# Reading a Helical Surface: Antibody Side Chains on ZapA

The target was ZapA, a bacterial cell division protein known to associate with FtsZ, here from Carnobacteriaceae. The site lay mostly on helices, with a short loop at Ser46, Lys47 and Leu49. Its chemical problem was mixture: greasy residues such as Leu45, Val60, Ile67 and Ile71 sat among polar or charged ones such as Gln41, Asn61, Asp65 and Glu68. A binder had to cover the first group without stranding the second.

Every structure and binding effect in these notes was inferred by computation; none was observed in an experiment.

The binder was an antibody Fv, with one heavy and one light variable domain. Residues are numbered sequentially along each chain. In each trial, edits were made to the reference, meaning the best design so far.

Target sequence: MSKGKIRYKTTIAGRPYTIIGARPEEHMRSVSKMVNEQMQQIESLSKGLDPERRAVLVAVNAVSDQIEMQIQLDAMQKKVAELEKKLQKDQESKINEEQIPE

Starting design: VH: EVQLLQSGAELVRPGALVKLSCKASGFPLIFPRIHWVKQRPEQGLEWFGWIVIALGIGIYDPKFQGKASITADTSSNTAYLQLSSLTSEDTAVYYCAGALGSYGNLRYWGQGTSVTVSS VL: DVLMTQTPLSLPVSLGDQASISCRSSQSLENVIGLNYLEWYLQKPGQSPKLLIYKASIRASGVPDRFSGSGSGTDFTLKISRVEAEDLGVYYCFQALKLPFTFGGGTKLEIK

Modelled complex:
């Protein structure tokens, strides 16, 4: 038995593929569907572009989106860290104000 | 600093051909995507295509195929928009806009190039 | 093509008011993993458009937090919590999921 590997059969741009990997079938279905949608959209709007160049364009698009998502993630993690630090300072200040000497 | 610098205004006659440029500089990633957006006088925005300059590969809205040709010169990092068989309907401001991903997110805009087709 | 319908077409406000703009698409803008490819742009008079919101709810860099986006699927809303003079202009929604990409017809935000 393969160590958690799944054989996922799909059709991409009219051609059959068997994708072997450790990801769940639901994940592979989503990936295949998204790739297929992009290939089909490019084909409908870019007549004469051969299948290999279409696939390169889809790959460039996917990697570019991944990089943009990483930049956004890094920015949001930094903002969360700043807000957590501010919240801690506000809580410390509130505790000090509530402690009045008799 | 990211910049998109577009060529100057054009006054042309019907039936003529015009080629507009959009020079990109300062993008942080290898594959900037340049989109083209049309805005007719006192009207809204209309997207009609994009190109990845580094690959010279682009996509056109079917409504503009045959009217518009989007190309690029990788060495000068410049995208071009060529409009042919001009009519009064082509009178518009043409914007280029830069994105890092395959889907929208048009963060960087050129100043626009006004094309006036006078009869 | 995906049709984008904005309401209202014109939105007169007083400074300091809350403003709300609706955008409806003819097809779902949600991809298979739940991301909504709906964006909002502001075009001030005589200027190029400027990105405000992407992925339906994420503010672009440098955009004040008085701008917020919400919605999913086919119904989206842009809200401005306290309108300032610099916010005046035409707002466009834009779908970036299905080619060809399409803009809404615009909503003009103007002073009463």
């Amino acid at each position: 038995m393969s160590k958690g590997k799944i054989r996922y059969k799909t059709t991409i741009a009219g051609r059959p593929y068997t994708i072997i990997g450790a990801r769940p079938e639901e994940h592979m279905r989503s990936v295949s569907k998204m790739v297929n949608e992009q290939m089909q959209q490019i084909e409908s709007l870019s007549k004469g572009l051969d299948p290999e160049r279409r696939a390169v364009l889809v790959a460039v698009n996917a990697v570019s989106d991944q990089i943009e998502m990483q930049i956004q993630l890094d920015a949001m993690q930094k903002k969360v860290a700043e807000l957590e630090k501010k919240l801690q300072k506000d809580q410390e200040s509130k505790i000090n104000e509530e402690q009045i000497p008799e | 600093e990211v910049q998109l610098l577009q060529s100057g205004a054009e006054l042309v006659r019907p039936g003529a051909l015009v080629k507009l440029s959009c020079k990109a500089s300062g993008f942080p990633l290898i594959f900037p995507r340049i989109h083209w957006v049309k805005q007719r006088p006192e009207q809204g925005l209309e997207w009609f295509g994009w190109i990845v300059i580094a690959l010279g590969i682009g996509i056109y809205d079917p409504k503009f195929q045959g009217k518009a040709s989007i190309t690029a010169d990788t060495s000068s990092n410049t995208a071009y928009l060529q409009l042919s068989s001009l009519t009064s309907e082509d009178t518009a401001v043409y914007y280029c806009a830069g994105a890092l991903g395959s889907y929208g997110n048009l963060r960087y805009w050129g100043q626009g190039t006004s094309v006036t087709v006078s009869s | 093509d995906v049709l984008m319908t904005q309401t209202p077409l014109s939105l007169p406000v007083s400074l300091g008011d809350q403003a709300s703009i609706s955008c409806r698409s003819s097809q779902s803008l949600e991809n298979v993993i739940g991301l909504n490819y709906l964006e909002w742009y502001l075009q001030k008079p005589g200027q190029s458009p400027k990105l405000l919101i992407y992925k339906a709810s994420i503010r672009a860099s440098g955009v004040p937090d008085r701008f917020s986006g919400s919605g999913s699927g086919t119904d989206f809303t842009l809200k401005i919590s306290r309108v300032e003079a610099e916010d005046l202009g035409v707002y466009y929604c834009f779908q970036a999921l299905k080619l060809p990409f399409t803009f809404g017809g615009g909503t003009k935000l103007e002073i009463k």

## Around Asn61 and Asp65

Trial 1 combined heavy Arg33→Tyr with light Leu35→Ile. Following these edits, the binder was predicted to bind the target more tightly, a plain gain, and it became the reference. Heavy 33 is in CDR-H1 and light 35 in CDR-L1. The starting design had no reliable modelled pose, so its old contacts cannot be described. In the new model, heavy Tyr33 hydrogen-bonded to target Asn61 and packed against Asn61 and Ser64, while light Ile35 had no lasting target contact. Tyrosine plausibly suited this patch because it pairs an aromatic ring with a polar hydroxyl, but the trial did not separate the two edits.

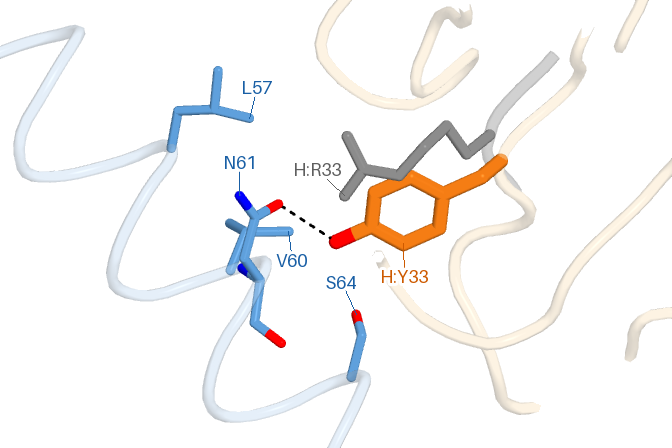
Close-up of heavy Arg33→Tyr, old side chain gray and new one orange, with target residues Leu57, Val60, Asn61 and Ser64 in blue. Each close-up shows one of several predicted models, with close polar atoms joined by dashes; only those that persist from model to model count as bonds in the text.

Trial 2 combined heavy Ile59→Leu with heavy Ser102→Leu. Predicted binding after these edits: much reduced, tentatively. The reference stayed in place. In it, Ile59 of CDR-H2 packed on target Leu45. Ser102 of CDR-H3 packed on Asn61 and hydrogen-bonded to Asp65 through both its backbone and its side chain. The edited design gave no trustworthy pose, so neither new contact could be read. One likely factor is that leucine's side chain cannot hydrogen-bond to Asp65 as serine's did, though the Ile59 edit may have contributed.

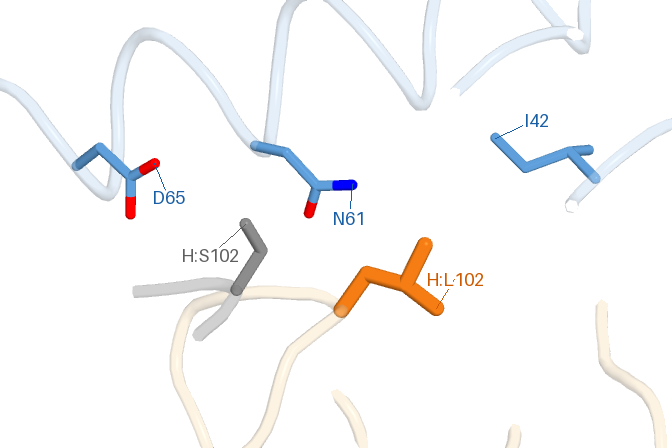
Close-up of heavy Ser102→Leu, with target residues Ile42, Asn61 and Asp65.

Trial 3 combined heavy Tyr33→Asn with light Asn31→Ile. Predicted binding was what was examined for this variant, and the result was a large loss relative to the reference, which was kept. Heavy Tyr33 had been bonded to Asn61 and packed on Asn61 and Ser64; light Asn31, in CDR-L1, had only grazed target Met34. No dependable pose emerged for the variant. Asparagine is polar but much smaller than tyrosine and has no ring, so lost packing is a reasonable inference, with the light-chain edit's share unknown.

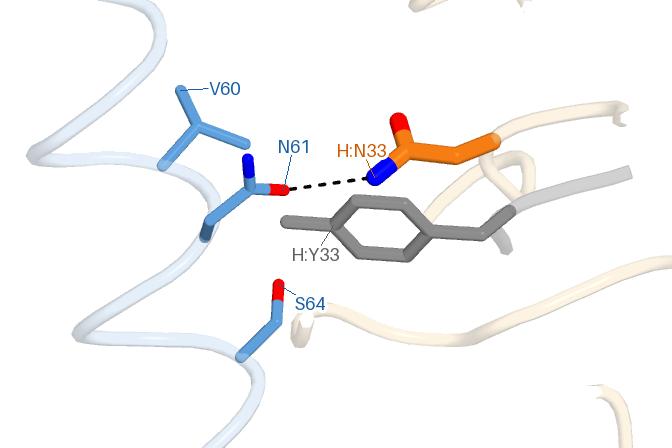
Close-up of heavy Tyr33→Asn, with target residues Val60, Asn61 and Ser64.

## From Ile67 to Ile71

Trial 4 combined heavy Leu29→Phe with light Pro100→Gln. With these two edits introduced, what the computation showed was plainly tighter binding, and the design became the new reference. Heavy Leu29, in CDR-H1, had made no steady target contact; Phe29 packed on Ile67 and Ile71. Light 100, in CDR-L3, touched Leu45 only lightly before and after. Elsewhere, heavy Phe31 now packed on Val60. A large, greasy aromatic ring suits a pair of isoleucines, which may explain the gain, but the glutamine cannot be ruled out as a contributor.

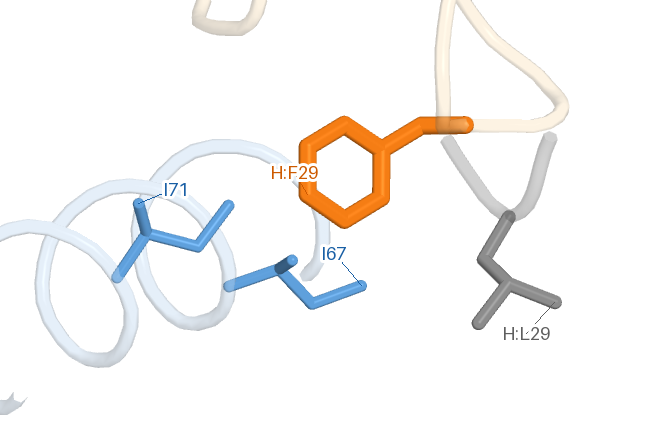
Close-up of heavy Leu29→Phe, with target residues Ile67 and Ile71.

Trial 5 made a single edit, heavy Leu100→Lys. Following it, the binder was predicted to bind the target far less tightly, and the reference was retained. Leu100, in CDR-H3, had packed on Glu68. Lysine carries a charge opposite to that of glutamate, yet the variant yielded no reliable pose in which a pairing could be seen. The inference is that any attraction did not make up for losing leucine's greasy side chain.

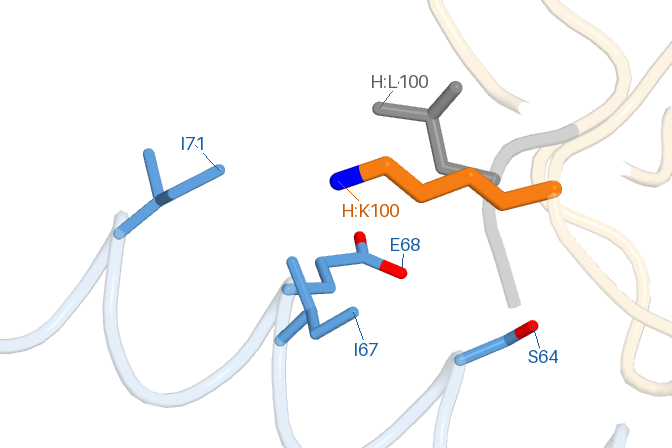
Close-up of heavy Leu100→Lys, with target residues Ser64, Ile67, Glu68 and Ile71.

## Val60, Glu68 and the Gln41 Side

Trial 6 combined heavy Leu55→Gly with light Leu99→Ala. Predicted binding after these edits: strongly reduced, tentatively. The reference did not change. Its heavy Leu55, in CDR-H2, packed on Val60. Its light Leu99, in CDR-L3, packed on Gln41 and Leu45 and made a backbone hydrogen bond to Gln41. The variant had no confident model. Both edits removed greasy bulk, which probably weakened the packing, but the result belongs to the pair.

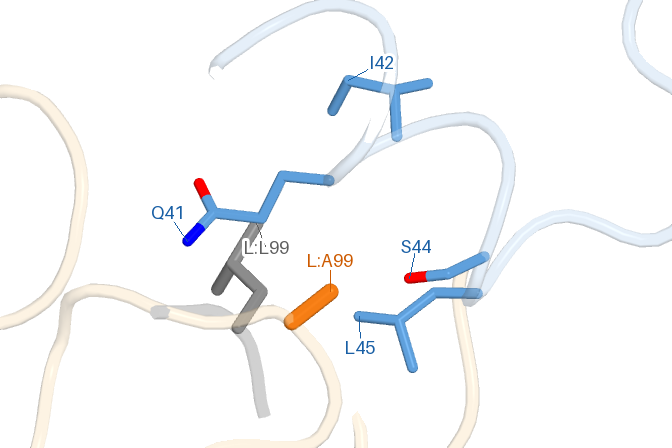
Close-up of light Leu99→Ala, with target residues Gln41, Ile42, Ser44 and Leu45.

Trial 7 combined heavy Leu55→Pro with heavy Leu100→Phe. Predicted binding was examined for this double variant, and the result was a large loss relative to the reference, which was carried on. Leu55 had covered Val60 and Leu100 had packed on Glu68. Without a dependable new pose, the contacts could not show which replacement did the damage. Proline's restricted backbone may have disturbed the loop, but that remains a guess.

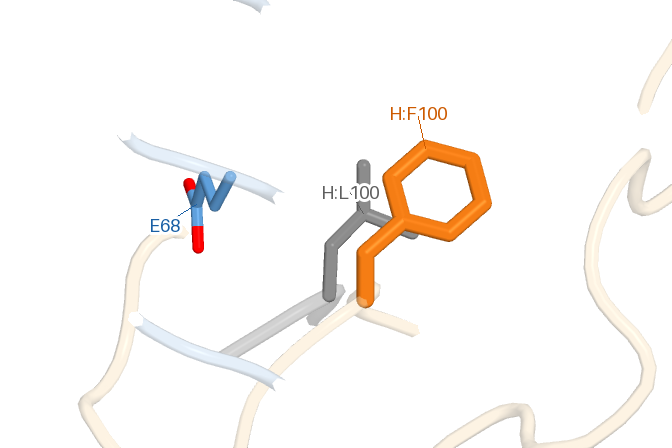
Close-up of heavy Leu100→Phe, with target residue Glu68.

Trial 8 made a single edit, heavy Leu100→Trp. With it introduced, what the computation showed was looser binding, a plain loss, so the reference remained. Leucine had packed on Glu68; tryptophan packed on both Glu68 and Ile71. The contact list therefore grew while the prediction worsened, and the contacts do not explain why. Tryptophan's much greater size may have carried a cost that such a list does not capture.

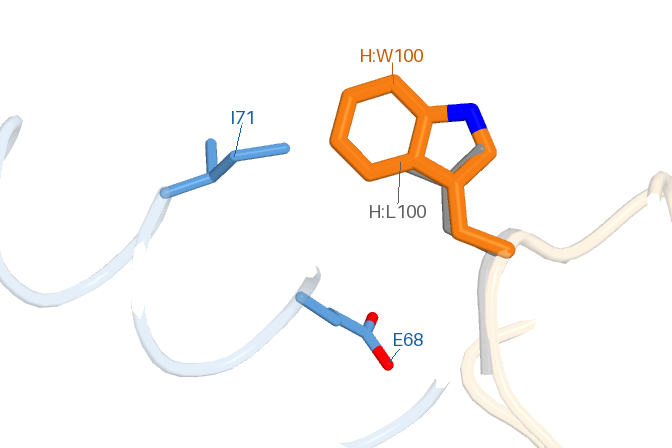
Close-up of heavy Leu100→Trp, with target residues Glu68 and Ile71.

## Back to Asp65 and Ile67

Trial 9 made a single edit, heavy Ser102→Arg. Following it, the binder was predicted to bind the target less tightly, a plain loss, and the reference was kept. Ser102 had packed on Asn61 and held Asp65 with backbone and side-chain hydrogen bonds. Arg102 kept the Asn61 packing but lost both bonds. Arginine's positive charge might seem well matched to Asp65, so the likely lesson is that serine's small size and direct bonds mattered more here.

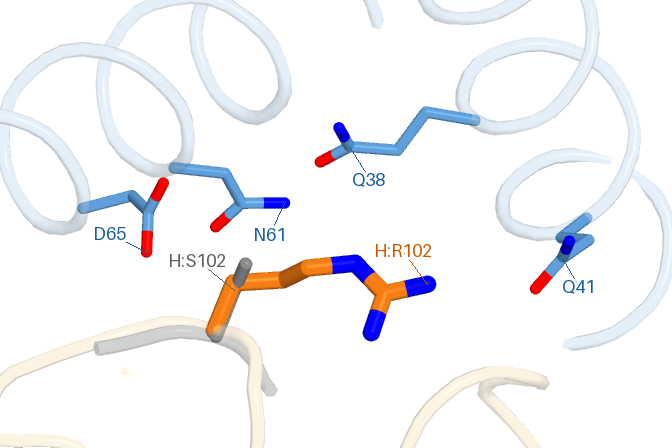
Close-up of heavy Ser102→Arg, with target residues Gln38, Gln41, Asn61 and Asp65.

Trial 10 combined heavy Phe29→Ile with light Leu99→Val. Predicted binding after these edits: much reduced, tentatively. The reference stood. Heavy Phe29 had packed on Ile67 and Ile71, whereas Ile29 only brushed Ile67. Light Val99 kept leucine's contacts, packing on Gln41 and Leu45 with the backbone bond to Gln41. The visible change was thus at heavy 29, where the aromatic ring was lost, but the paired edits prevent a firm assignment.

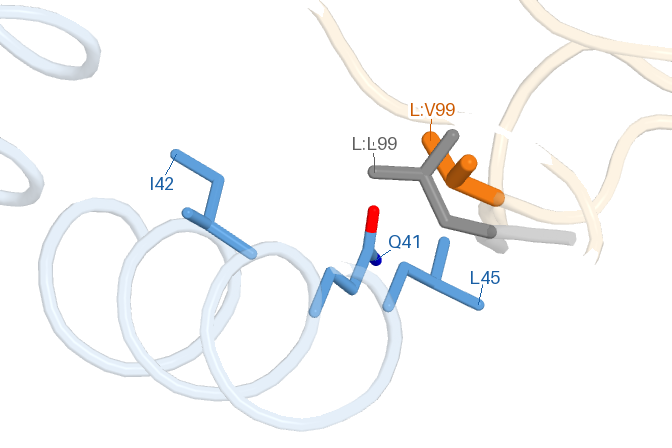
Close-up of light Leu99→Val, with target residues Gln41, Ile42 and Leu45.

Trial 11 combined heavy Leu55→Phe with light Lys55→Thr. Predicted binding was again the question, and the answer was a large loss relative to the reference, which was retained. Heavy Phe55 still packed on Val60, but heavy Phe31 no longer did. Light Lys55, in CDR-L2, had lightly touched Met69 and Gln72; Thr55 had no steady contact. Heavy Arg107 gained a salt bridge with Glu68, evidently without compensating. The bulkier Phe55 may have displaced Phe31, though this is only an inference.

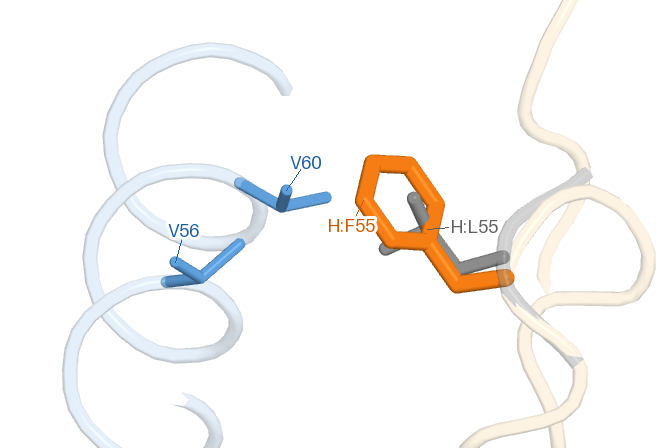
Close-up of heavy Leu55→Phe, with target residues Val56 and Val60.

Trial 12 made a single edit, heavy Phe29→Trp. With it introduced, what the computation showed was steady binding, about equal to the reference, which was not replaced. Phe29 had packed on Ile67 and Ile71; Trp29 packed on Ile67 alone. Both side chains are large, greasy and aromatic, which may be why the change made little difference.

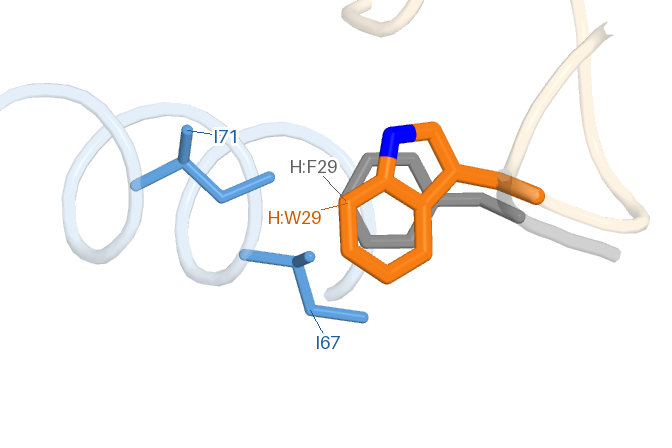
Close-up of heavy Phe29→Trp, with target residues Ile67 and Ile71.

## CDR-H3, CDR-L1 and CDR-H1

Trial 13 made a single edit, heavy Tyr103→Arg. Following it, the binder was predicted to bind the target more tightly, a plain gain, and it became the reference. Tyr103, in CDR-H3, had packed on Asp65; Arg103 only lightly touched Gln38 and Asp65. Elsewhere, heavy Gly58 gained a backbone hydrogen bond to Ser46. The local contacts do not account for the gain, although arginine's positive charge near acidic Asp65 may have helped.

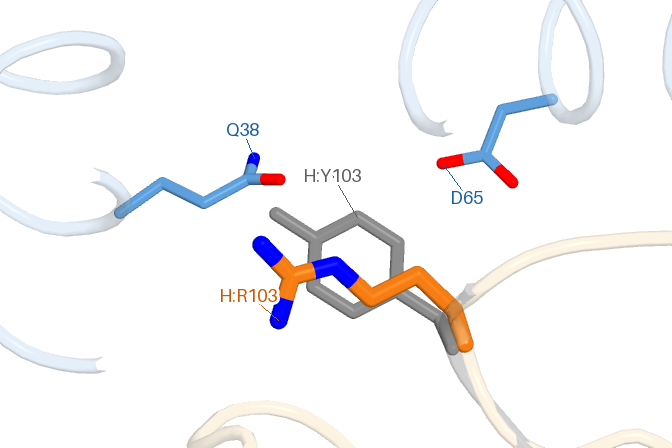
Close-up of heavy Tyr103→Arg, with target residues Gln38 and Asp65.

Trial 14 made a single edit, light Val32→Ile. Predicted binding after it: essentially unchanged, tentatively. The reference was kept. Val32, in CDR-L1, had packed on Met34; Ile32 packed on Ser30, Lys33 and Met34. The two side chains are similarly greasy and differ little in size, which fits the small effect.

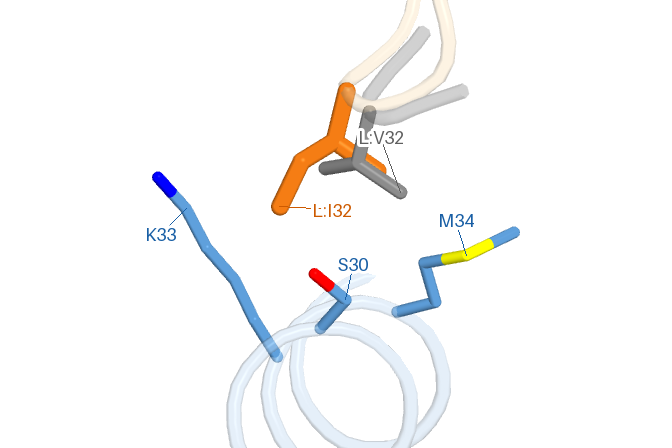
Close-up of light Val32→Ile, with target residues Ser30, Lys33 and Met34.

Trial 15 combined heavy Tyr33→Leu with heavy Ser102→Asn. Predicted binding was examined for the pair, and the result was a large loss relative to the reference, which again stayed. Leu33 barely met Asn61, losing tyrosine's hydrogen bond and packing, and Asn102 held no steady contact. Packing on Val60 by heavy Phe31 and Leu55 also disappeared, as did Gly58's bond to Ser46. New links from heavy Asn105 and Arg107 to Glu68 did not offset this. Leucine cannot replace tyrosine's polar group, but the loss cannot be divided between the edits.

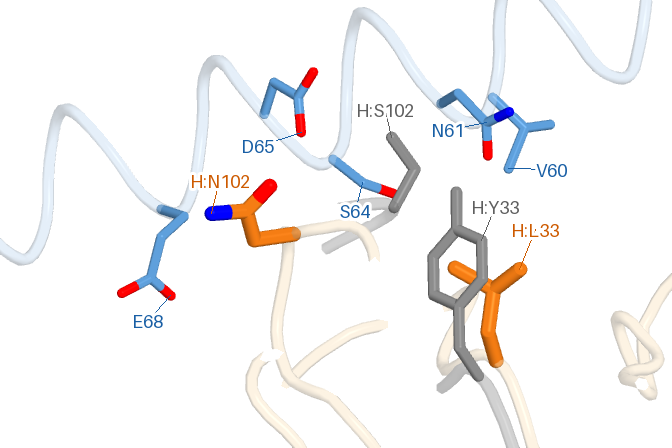
Close-up of heavy Tyr33→Leu and Ser102→Asn, with target residues Val60, Asn61, Ser64, Asp65 and Glu68.

## The Assembled Interface

The overall best was the design from trial 13, predicted to bind far better than the start, with a modelled interface of moderate confidence.

Final design: VH: EVQLLQSGAELVRPGALVKLSCKASGFPFIFPYIHWVKQRPEQGLEWFGWIVIALGIGIYDPKFQGKASITADTSSNTAYLQLSSLTSEDTAVYYCAGALGSRGNLRYWGQGTSVTVSS VL: DVLMTQTPLSLPVSLGDQASISCRSSQSLENVIGINYLEWYLQKPGQSPKLLIYKASIRASGVPDRFSGSGSGTDFTLKISRVEAEDLGVYYCFQALKLQFTFGGGTKLEIK

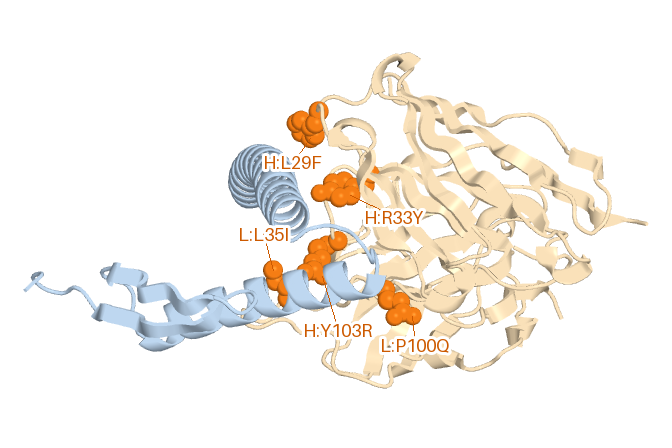
The whole final complex, target pale blue and binder pale orange, with side chains that differ from the start shown as orange spheres.

## What This Target Wants from a Binder

The predictions favored a heavy chain that matched greasy side chains to greasy patches and kept small or polar groups for Asn61 and Asp65. At heavy 29, a large aromatic was favored against Ile67 and Ile71, with phenylalanine and tryptophan about equal. At heavy 33, tyrosine was favored beside Asn61 and Ser64 over arginine, asparagine and leucine, though each comparison included a second edit.

Heavy 100 favored leucine: lysine and tryptophan each fared worse alone, and phenylalanine did so in a pair. Heavy 102 favored serine, whose bonds to Asp65 were lost with arginine; leucine and asparagine also failed to help, but only in combinations. Heavy 103 favored arginine over tyrosine. Positive charge was thus favored at one position near Asp65 and not at its neighbor.

Leucine at heavy 55, against Val60, and at light 99, beside Gln41, remained the safer choices, since every replacement tried came with a loss, always alongside another edit. Light 32 accepted valine or isoleucine. What the predictions advised against was trading serine's bonds at heavy 102 for bulk or charge, and assuming that a longer contact list, or a new salt bridge to Glu68, means tighter binding.